Redesigning an antibody Fv against copper resistance protein C

The target is copper resistance protein C from Idiomarinaceae, possibly a single domain of it: MKNLLKVALGAAMLLSISAHAHDELISSTPGDGTLLTASPSQIKLTFSGEVRLISVELLSDSGDTQALDFTMSRTAQAVKEIPVADDLSAGTYTVEWRAMSSDSHRMSGAFSFEVK

The starting antibody Fv is: VH: QVQLVQSGAEVKKPGSSVKVSCKASGGTFSSYSIGWVRQAPGQGLEWVGSVVPIFGTANYARKFQGRVTITADKSSNIAYMELTSLRFEDTAVYYCAREPVKKGEGFVIIESSYMDVWGQGTTVTVSS VL: QSALTQPPSASGSPGQSVTISCTGTYNNIGKRNFVSWYQQHAGKVPKLMIFEVSKRPSGVPDRFSGSKSGNTASLTVSGLQAEDEADYYCSSLDTEEDEIVFGGGTKLTVL

The predicted pose of the binder on its target:
């Protein structure tokens, strides 16, 4: 059963890659829902295509903005690495982002992680 | 089926602030973006900005950058537009409007960039 | 000054066709398909008539049609009826500045 599910997921992933009409966030570091044992030095966003990242914010669970070293570029890129300016204390954090896709659709998303 | 109901008319003095509310009913607030559009007396439509309520991410027309804040409260299904340092030319009807979205894979909302449901409008009058 | 240019007025007799133009730039009309059109009767809220250049929402009659060529979008109203008398606004996304922009509006009169 598990091997058949892996084969089915692999085939579905290949079809998704060939058929995308807009870009998607395919991974992040920290990953969504992860628990870190140390403060991350950066936020890394990986998109399925080249996007223009318009904004990124890092928020504590109290809603306070944490400093990021982010400068908007009009150059489209698939991978964006954004340094975290200061060490994060223990708690839950949310990353909120906005981007312009390669086909010019406005995209936004969010993910969360926890620091011990 | 989705309705947007806005707060009542406001009369404000120059230099003050106004906060207009927009309550969504008959639908799920997390499945769209909320745009704000104003119309001065006898004038055309002008986009102010928008918010994606599920994430709280906002975007503003450059003309209003620095004076406008657009927010959303998912728990109450209410979006807000606050405009500060009011001037006489800010006198207008302020509309909220629904922008349909598509959900992408992972954690992505894709905005359609058109507005299909409109609130009734909130008249803001700036006078001394 | 509106980012999109529309004629201030247009007119036609019942049963005729009228086309309203909306001229912008490569970045806000020509590059992508984000043009929408809104009808506003006097004292009423705007209503979406056309989206994504040429698509109609459910409930909008097929005598309303949209198109574009280069940096100019067009709304055509065929078979004019008295209730078509309203203001019409075009709108689009400026794909460089990440802003929604509107035309100045066209007052359509049915003679």
């Amino acid at each position: 059963m598990k091997n058949l599910l892996k084969v089915a997921l692999g085939a579905a992933m290949l079809l998704s890659i060939s058929a995308h009409a807009h870009d998607e966030l395919i991974s992040s570091t920290p990953g969504d829902g992860t628990l870190l044992t140390a403060s991350p030095s950066q936020i890394k966003l990986t998109f399925s295509g080249e996007v223009r990242l318009i904004s990124v914010e890092l928020l504590s669970d109290s809603g306070d903005t944490q400093a990021l070293d982010f400068t908007m570029s009009r150059t489209a890129q698939a991978v964006k690495e954004i340094p975290v300016a200061d060490d994060l204390s223990a708690g839950t954090y949310t990353v909120e982002w906005r981007a312009m896709s390669s086909d010019s659709h406005r995209m936004s998303g969010a993910f969360s992680f926890e620091v011990k | 089926q989705v309705q947007l109901v806005q707060s009542g008319a406001e009369v404000k003095k120059p230099g003050s602030s106004v906060k207009v509310s927009c309550k969504a009913s008959g639908g799920t607030f997390s499945s769209y973006s909320i745009g704000w559009v104003r119309q001065a007396p006898g004038q055309g439509l002008e986009w102010v900005g928008s918010v994606v309520p599920i994430f709280g991410t906002a975007n503003y027309a450059r003309k209003f950058q620095g004076r406008v804040t657009i927010t959303a409260d998912k728990s109450s299904n209410i979006a807000y537009m606050e405009l500060t340092s009011l001037r006489f030319e800010d006198t207008a009807v302020y509309y909220c409007a629904r922008e349909p979205v598509k959900k992408g894979e992972g954690f992505v909302i894709i905005e359609s960039s058109y507005m299909d449901v409109w609130g009734q409008g909130t008249t803001v009058t700036v006078s001394s | 000054q509106s980012a999109l240019t529309q004629p201030p007025s247009a007119s036609g007799s019942p049963g005729q066709s009228v086309t309203i133009s909306c001229t912008g730039t490569y970045n806000n009309i020509g590059k992508r398909n984000f043009v929408s059109w809104y009808q506003q009767h006097a004292g009423k809220v705007p209503k979406l008539m056309i989206f994504e250049v040429s698509k109609r929402p459910s409930g909008v009659p097929d005598r309303f049609s949209g198109s574009k060529s280069g940096n100019t979008a067009s709304l055509t109203v065929s078979g004019l009826q008295a209730e078509d008398e309203a203001d019409y606004y075009c709108s689009s996304l400026d794909t460089e500045e990440d802003e929604i922009v509107f035309g100045g509006g066209t007052k359509l009169t049915v003679l």

The site lies mostly on the target's strands and neighbouring loops. CDR-H3 pairs backbone to backbone with target Arg106 and Ser108, CDR-H2 lies against target Glu96, Arg98 and Ser108 to Ala110, and the light chain reaches target Ser104, His105, Arg52 and Arg74.

Antibody residues are marked VH or VL, and numbering is sequential along each chain. All structures and binding outcomes here are computed, with no measured affinities behind them. Each mutant is compared with the parent, the best design so far.

What does VH p.Glu111Leu do in CDR-H3?

Prediction: Binding is unchanged in silico, and the parent stays. Leucine gives up the salt bridge to target Arg106 but still rests against that residue and keeps the backbone hydrogen bond to it. The negative charge here seems dispensable.

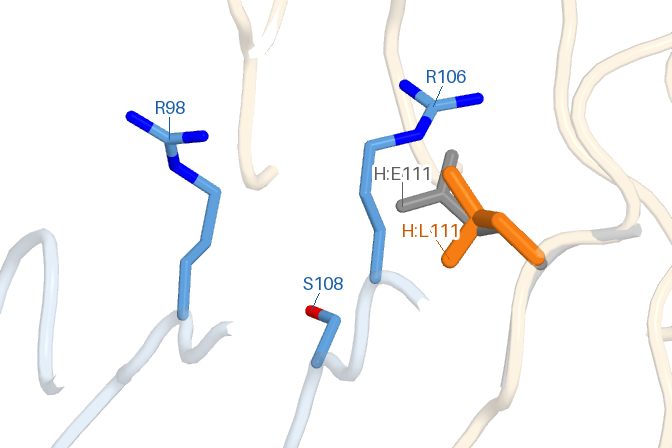
VH p.Glu111Leu with target Arg98, Arg106 and Ser108; close-ups show the old side chain in gray, the new in orange and target residues in blue. Only one of the repeated predictions is pictured each time, with dashes for its possible hydrogen bonds; the description keeps to bonds found in a majority of the models.

What about VH p.Thr57Asp, VH p.Ile110Pro and VL p.Phe34Met together?

Prediction: The mutant is a far poorer predicted binder. In the parent, VH Thr57 lies against target Glu96 and Arg98, while VH Ile110 and VL Phe34 both meet target His105. The mutant cannot be placed reliably, so its contacts are unknown. Aspartate might repel target Glu96, and proline might distort the paired backbone.

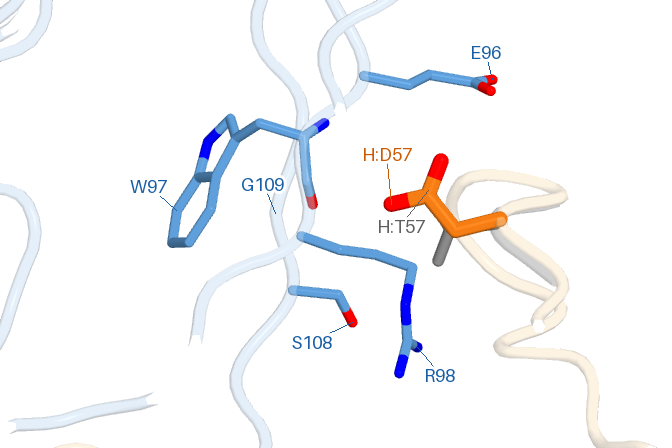
VH p.Thr57Asp, overlaid on the parent's pose, with target Glu96, Trp97, Arg98, Ser108 and Gly109.

How do VH p.Glu105Ile, VH p.Glu111Lys and VL p.Lys31Arg fare?

Prediction: They underperform badly in silico, again without a trustworthy pose. In the parent, VH Glu105 touches target Glu24 and VL Lys31 only grazes target Ser104. VH Lys111 would put a positive charge where glutamate paired with target Arg106, a plausible cause that this mutant does not isolate.

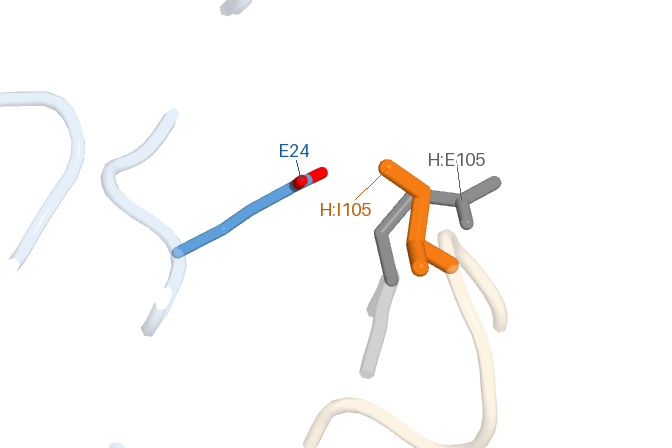
VH p.Glu105Ile, overlaid on the parent's pose, with target Glu24.

What follows from VH p.Glu105Val, VL p.Leu93Thr and VL p.Glu97Lys?

Prediction: Predicted binding is greatly reduced. VH Val105 and VL Thr93 keep their positions' contacts with target Glu24 and Arg106, respectively. VL Lys97, however, loses the salt bridge to target Arg74, and neighbouring VL Glu96 loses its backbone hydrogen bond to that arginine. Charge reversal is the likeliest suspect, though the other replacements may contribute.

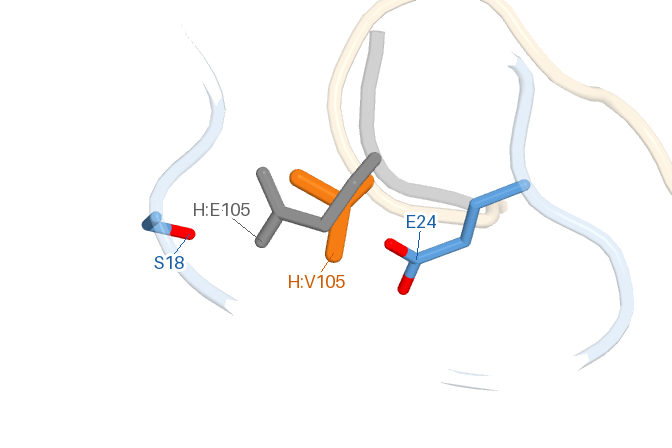
VH p.Glu105Val with target Ser18 and Glu24.

What happens with the hydrophobic replacements VH p.Phe107Ile, VL p.Leu93Met and VL p.Ile100Met?

Prediction: This mutant is predicted to bind far worse. VH position 107 stays marginal, and VL Met93 still meets target Arg106. But VL position 100 loses its light touch on that arginine, and VH Ser113 no longer hydrogen-bonds to it. The fit around target Arg106 may be sensitive to shape.

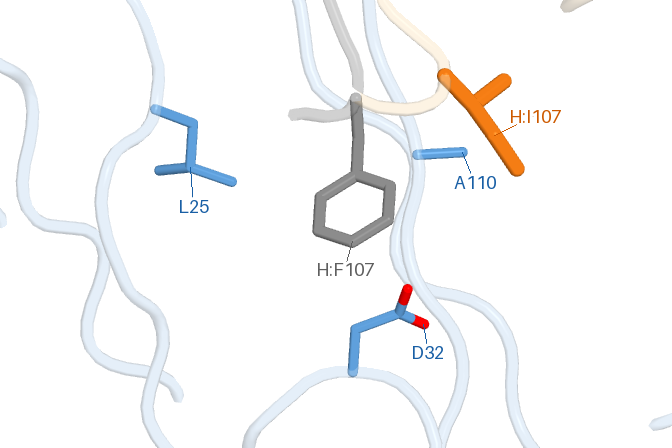
VH p.Phe107Ile with target Leu25, Asp32 and Ala110.

How does VH p.Gly56Ser in CDR-H2 compare?

Prediction: It outperforms in silico and becomes the parent. Glycine only brushed target Glu96, whereas serine makes a backbone hydrogen bond to it. VH Thr57 also gains hydrogen bonds to that glutamate, and VH Phe55 settles against it. The benefit seems to come from how the loop sits more than from the new hydroxyl.

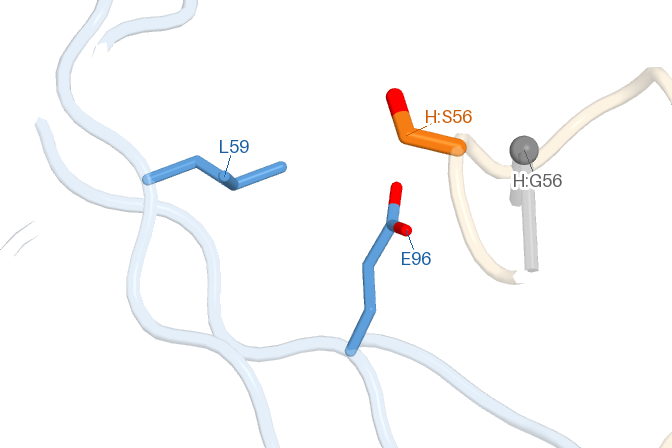
VH p.Gly56Ser with target Leu59 and Glu96.

What does VH p.Phe55Asn do next door?

Prediction: Predicted binding is improved, and the replacement is carried forward. Phenylalanine covered target Glu96 and Ser108 to Ala110. Asparagine covers only target Ser108 and Gly109, but hydrogen-bonds to the serine. The loop's hydrogen bonds to target Glu96 go, and VH Thr57 bonds to target Arg98 and Ser108 instead. This patch appears to favor polar pairing over aromatic bulk.

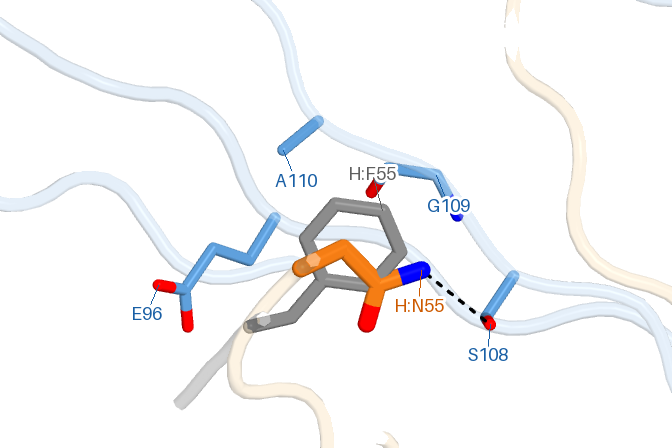
VH p.Phe55Asn with target Glu96, Ser108, Gly109 and Ala110.

What comes of combining VH p.Asn55Leu, VH p.Glu105His and VL p.Asp98Met?

Prediction: The result is a poorer predicted binder. VH Leu55 loses the hydrogen bond to target Ser108 and leans on target Glu96 instead, while VH Thr57 also lets go of that serine. VH His105 still touches target Glu24, and VL Met98 extends its position's contact from target Met100 to Ile54 and Arg106. The CDR-H2 losses may outweigh that added packing, but the effects are not separated.

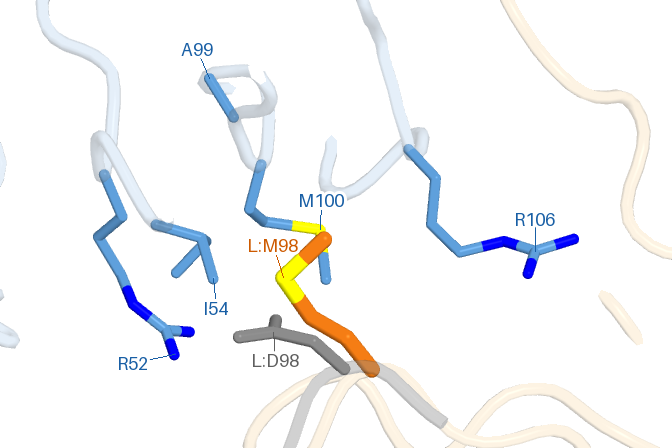
VL p.Asp98Met with target Arg52, Ile54, Ala99, Met100 and Arg106.

How does an amide, VH p.Glu111Gln, behave?

Prediction: Predicted binding is unchanged, so the parent keeps glutamate. The salt bridges, which in this parent reach target Arg98 and Arg106, disappear, while the backbone bond and packing with target Arg106 survive. As with leucine, the charge looks unnecessary.

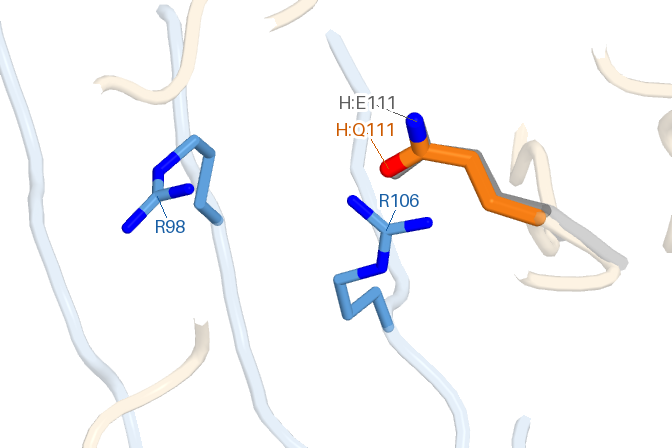
VH p.Glu111Gln with target Arg98 and Arg106.

What is the effect of VH p.Ser113Gly?

Prediction: The mutant underperforms by a wide margin in silico. Serine hydrogen-bonds to target Arg106, which glycine hardly reaches. VH Glu105 also leaves target Glu24, and new CDR-H2 bonds to target Arg98 do not compensate. The hydroxyl probably helps hold target Arg106, and glycine may also loosen the loop.

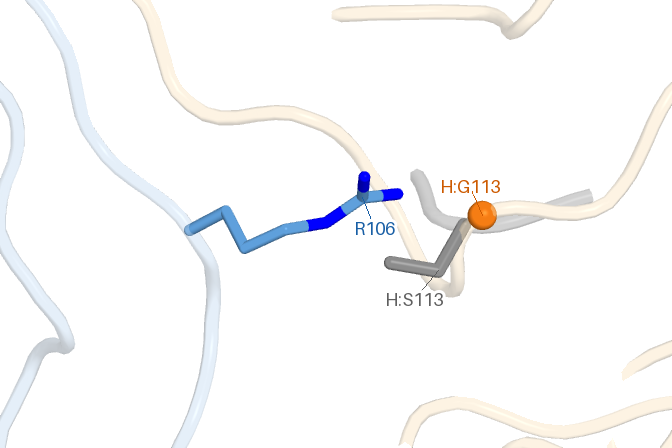
VH p.Ser113Gly with target Arg106.

What about VH p.Glu105Arg, VH p.Glu111Gln and VL p.Asp98Glu in one mutant?

Prediction: It is a better predicted binder, and all three replacements enter the parent. VH Arg105 turns a like-charge encounter with target Glu24 into a salt bridge. VL Glu98, longer than aspartate, keeps target Met100 and adds contact with target Ile54 and a salt bridge to target Arg52. VH Gln111 retains its backbone bond and was neutral alone, so the gain probably comes from one or both new charge pairs.

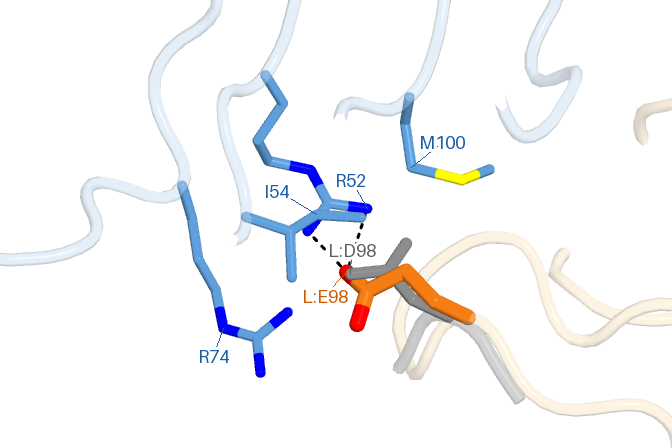
VL p.Asp98Glu with target Arg52, Ile54, Arg74 and Met100.

What does the reversion VH p.Ser56Gly do now?

Prediction: It is predicted to bind about as well, and serine stays. Either residue merely skims target Glu96. Serine's earlier advantage may have depended on the loop arrangement that preceded VH Asn55.

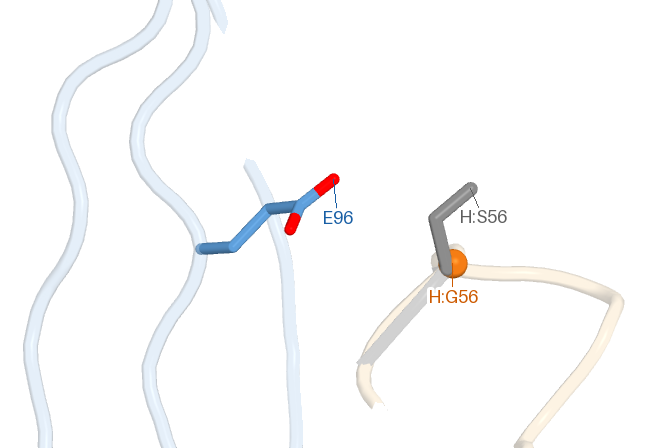
VH p.Ser56Gly with target Glu96.

How does the larger side chain of VH p.Ile109Trp fare?

Prediction: Predicted binding is reduced. Tryptophan keeps the backbone hydrogen bond with target Ser108 and adds contact with target Gly109, so the contacts do not explain the decline.

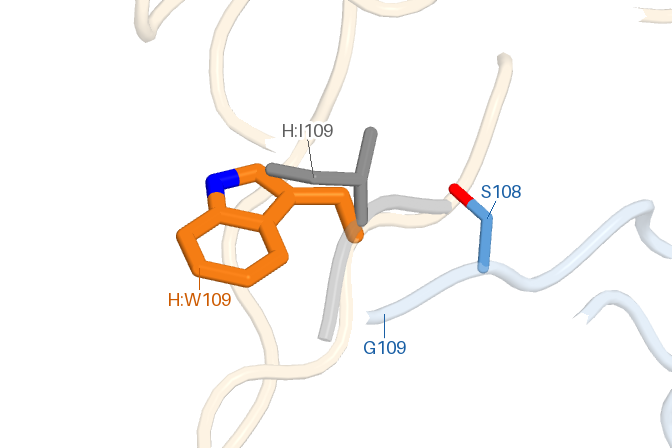
VH p.Ile109Trp with target Ser108 and Gly109.

What happens when VH p.Gln111Asn shortens the amide?

Prediction: This mutant is predicted to bind worse. Asparagine keeps the existing contacts with target Arg106 and adds a hydrogen bond to it, but VH Asn59 and VL Glu98 switch their polar bonds from target Arg106 and Arg52 to target Arg98. That rearrangement may be the cost. Length alone is an unlikely explanation, since similarly sized leucine was tolerated in the starting design.

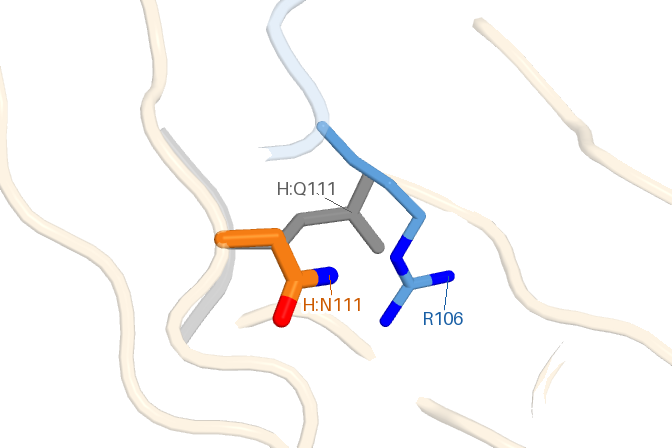
VH p.Gln111Asn with target Arg106.

What does VH p.Thr57Tyr bring to CDR-H2?

Prediction: Predicted binding is sharply reduced. Tyrosine still lies against target Arg98 and Ser108 but lacks threonine's hydrogen bond to the serine. VH Ala58 loses its backbone bond to target Arg98, and VH Asn55 slips off target Gly109. The ring is probably too bulky for the loop to sit as before.

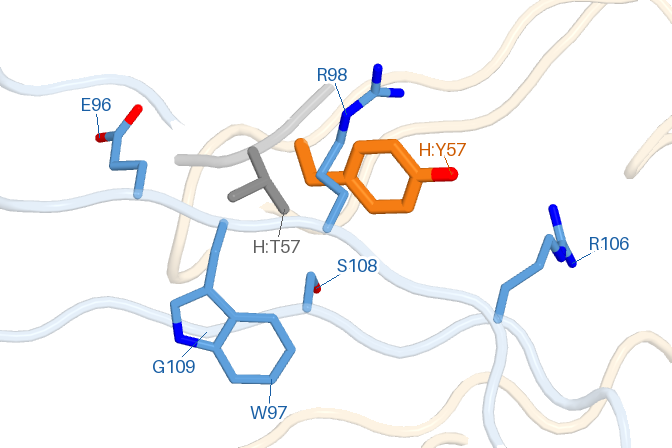
VH p.Thr57Tyr with target Glu96, Trp97, Arg98, Arg106, Ser108 and Gly109.

How do VH p.Phe107Val, VL p.Phe34Glu and VL p.Thr95Ile compare with the parent?

Prediction: Together they make a much poorer predicted binder. VH Val107 remains peripheral, and VL Ile95 preserves threonine's contacts with target Arg52 and Ser104. VL Glu34 loses most of the ring's contact with target Ser104 and His105, while VH Asn59 and VH Ser113 lose their hydrogen bonds to target Arg106. Removing the ring is a plausible cause, though untested alone.

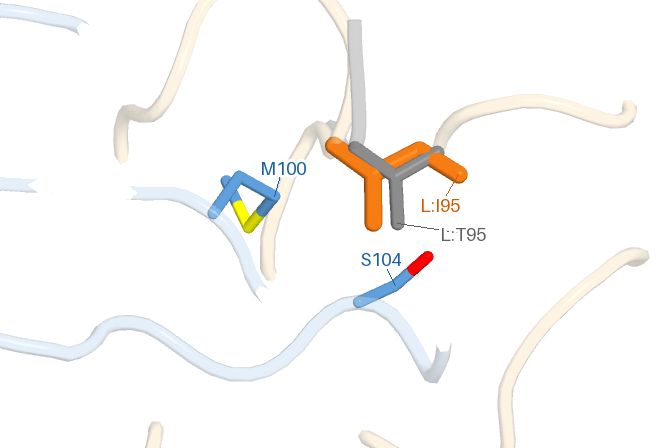
VL p.Thr95Ile with target Met100 and Ser104.

The best design carries VH p.Phe55Asn, VH p.Gly56Ser, VH p.Glu105Arg, VH p.Glu111Gln and VL p.Asp98Glu. It is predicted to bind far better than the start, and its interface is modelled with confidence.

Its sequence is: VH: QVQLVQSGAEVKKPGSSVKVSCKASGGTFSSYSIGWVRQAPGQGLEWVGSVVPINSTANYARKFQGRVTITADKSSNIAYMELTSLRFEDTAVYYCAREPVKKGRGFVIIQSSYMDVWGQGTTVTVSS VL: QSALTQPPSASGSPGQSVTISCTGTYNNIGKRNFVSWYQQHAGKVPKLMIFEVSKRPSGVPDRFSGSKSGNTASLTVSGLQAEDEADYYCSSLDTEEEEIVFGGGTKLTVL

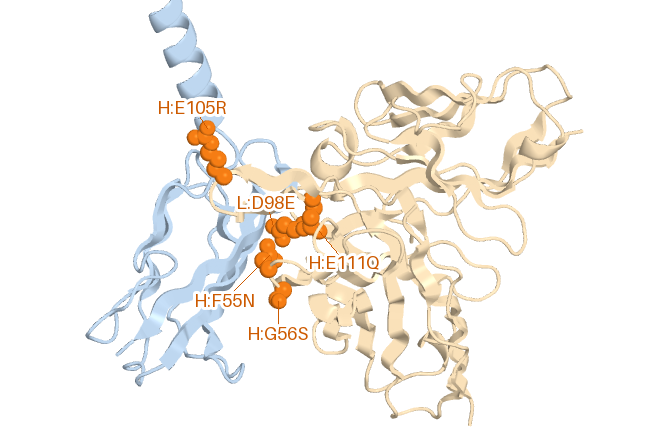
The whole final complex, with the target pale blue, the antibody pale orange and side chains that differ from the start as orange spheres.

The predictions favor a binder that pairs the backbone of VH positions 109 and 111 with target Ser108 and Arg106, and holds that arginine with the hydroxyl of VH Ser113. Glutamate, glutamine and leucine are each tolerated at VH 111 where tried. In CDR-H2, they favor compact polar side chains, VH Asn55 and VH Thr57, that hydrogen-bond to target Ser108. On the less direct evidence of combined replacements, they also favor a ring at VL 34 against target Ser104 and His105, and complementary charges: VH Arg105 for target Glu24, VL Glu97 for target Arg74 and VL Glu98 for target Arg52.

They disfavor large aromatics at VH 57 and VH 109, asparagine at VH 111 and glycine at VH 113. Lysine facing the target's arginines and proline in the paired stretch of CDR-H3 also look worth avoiding, although each appears only alongside other replacements.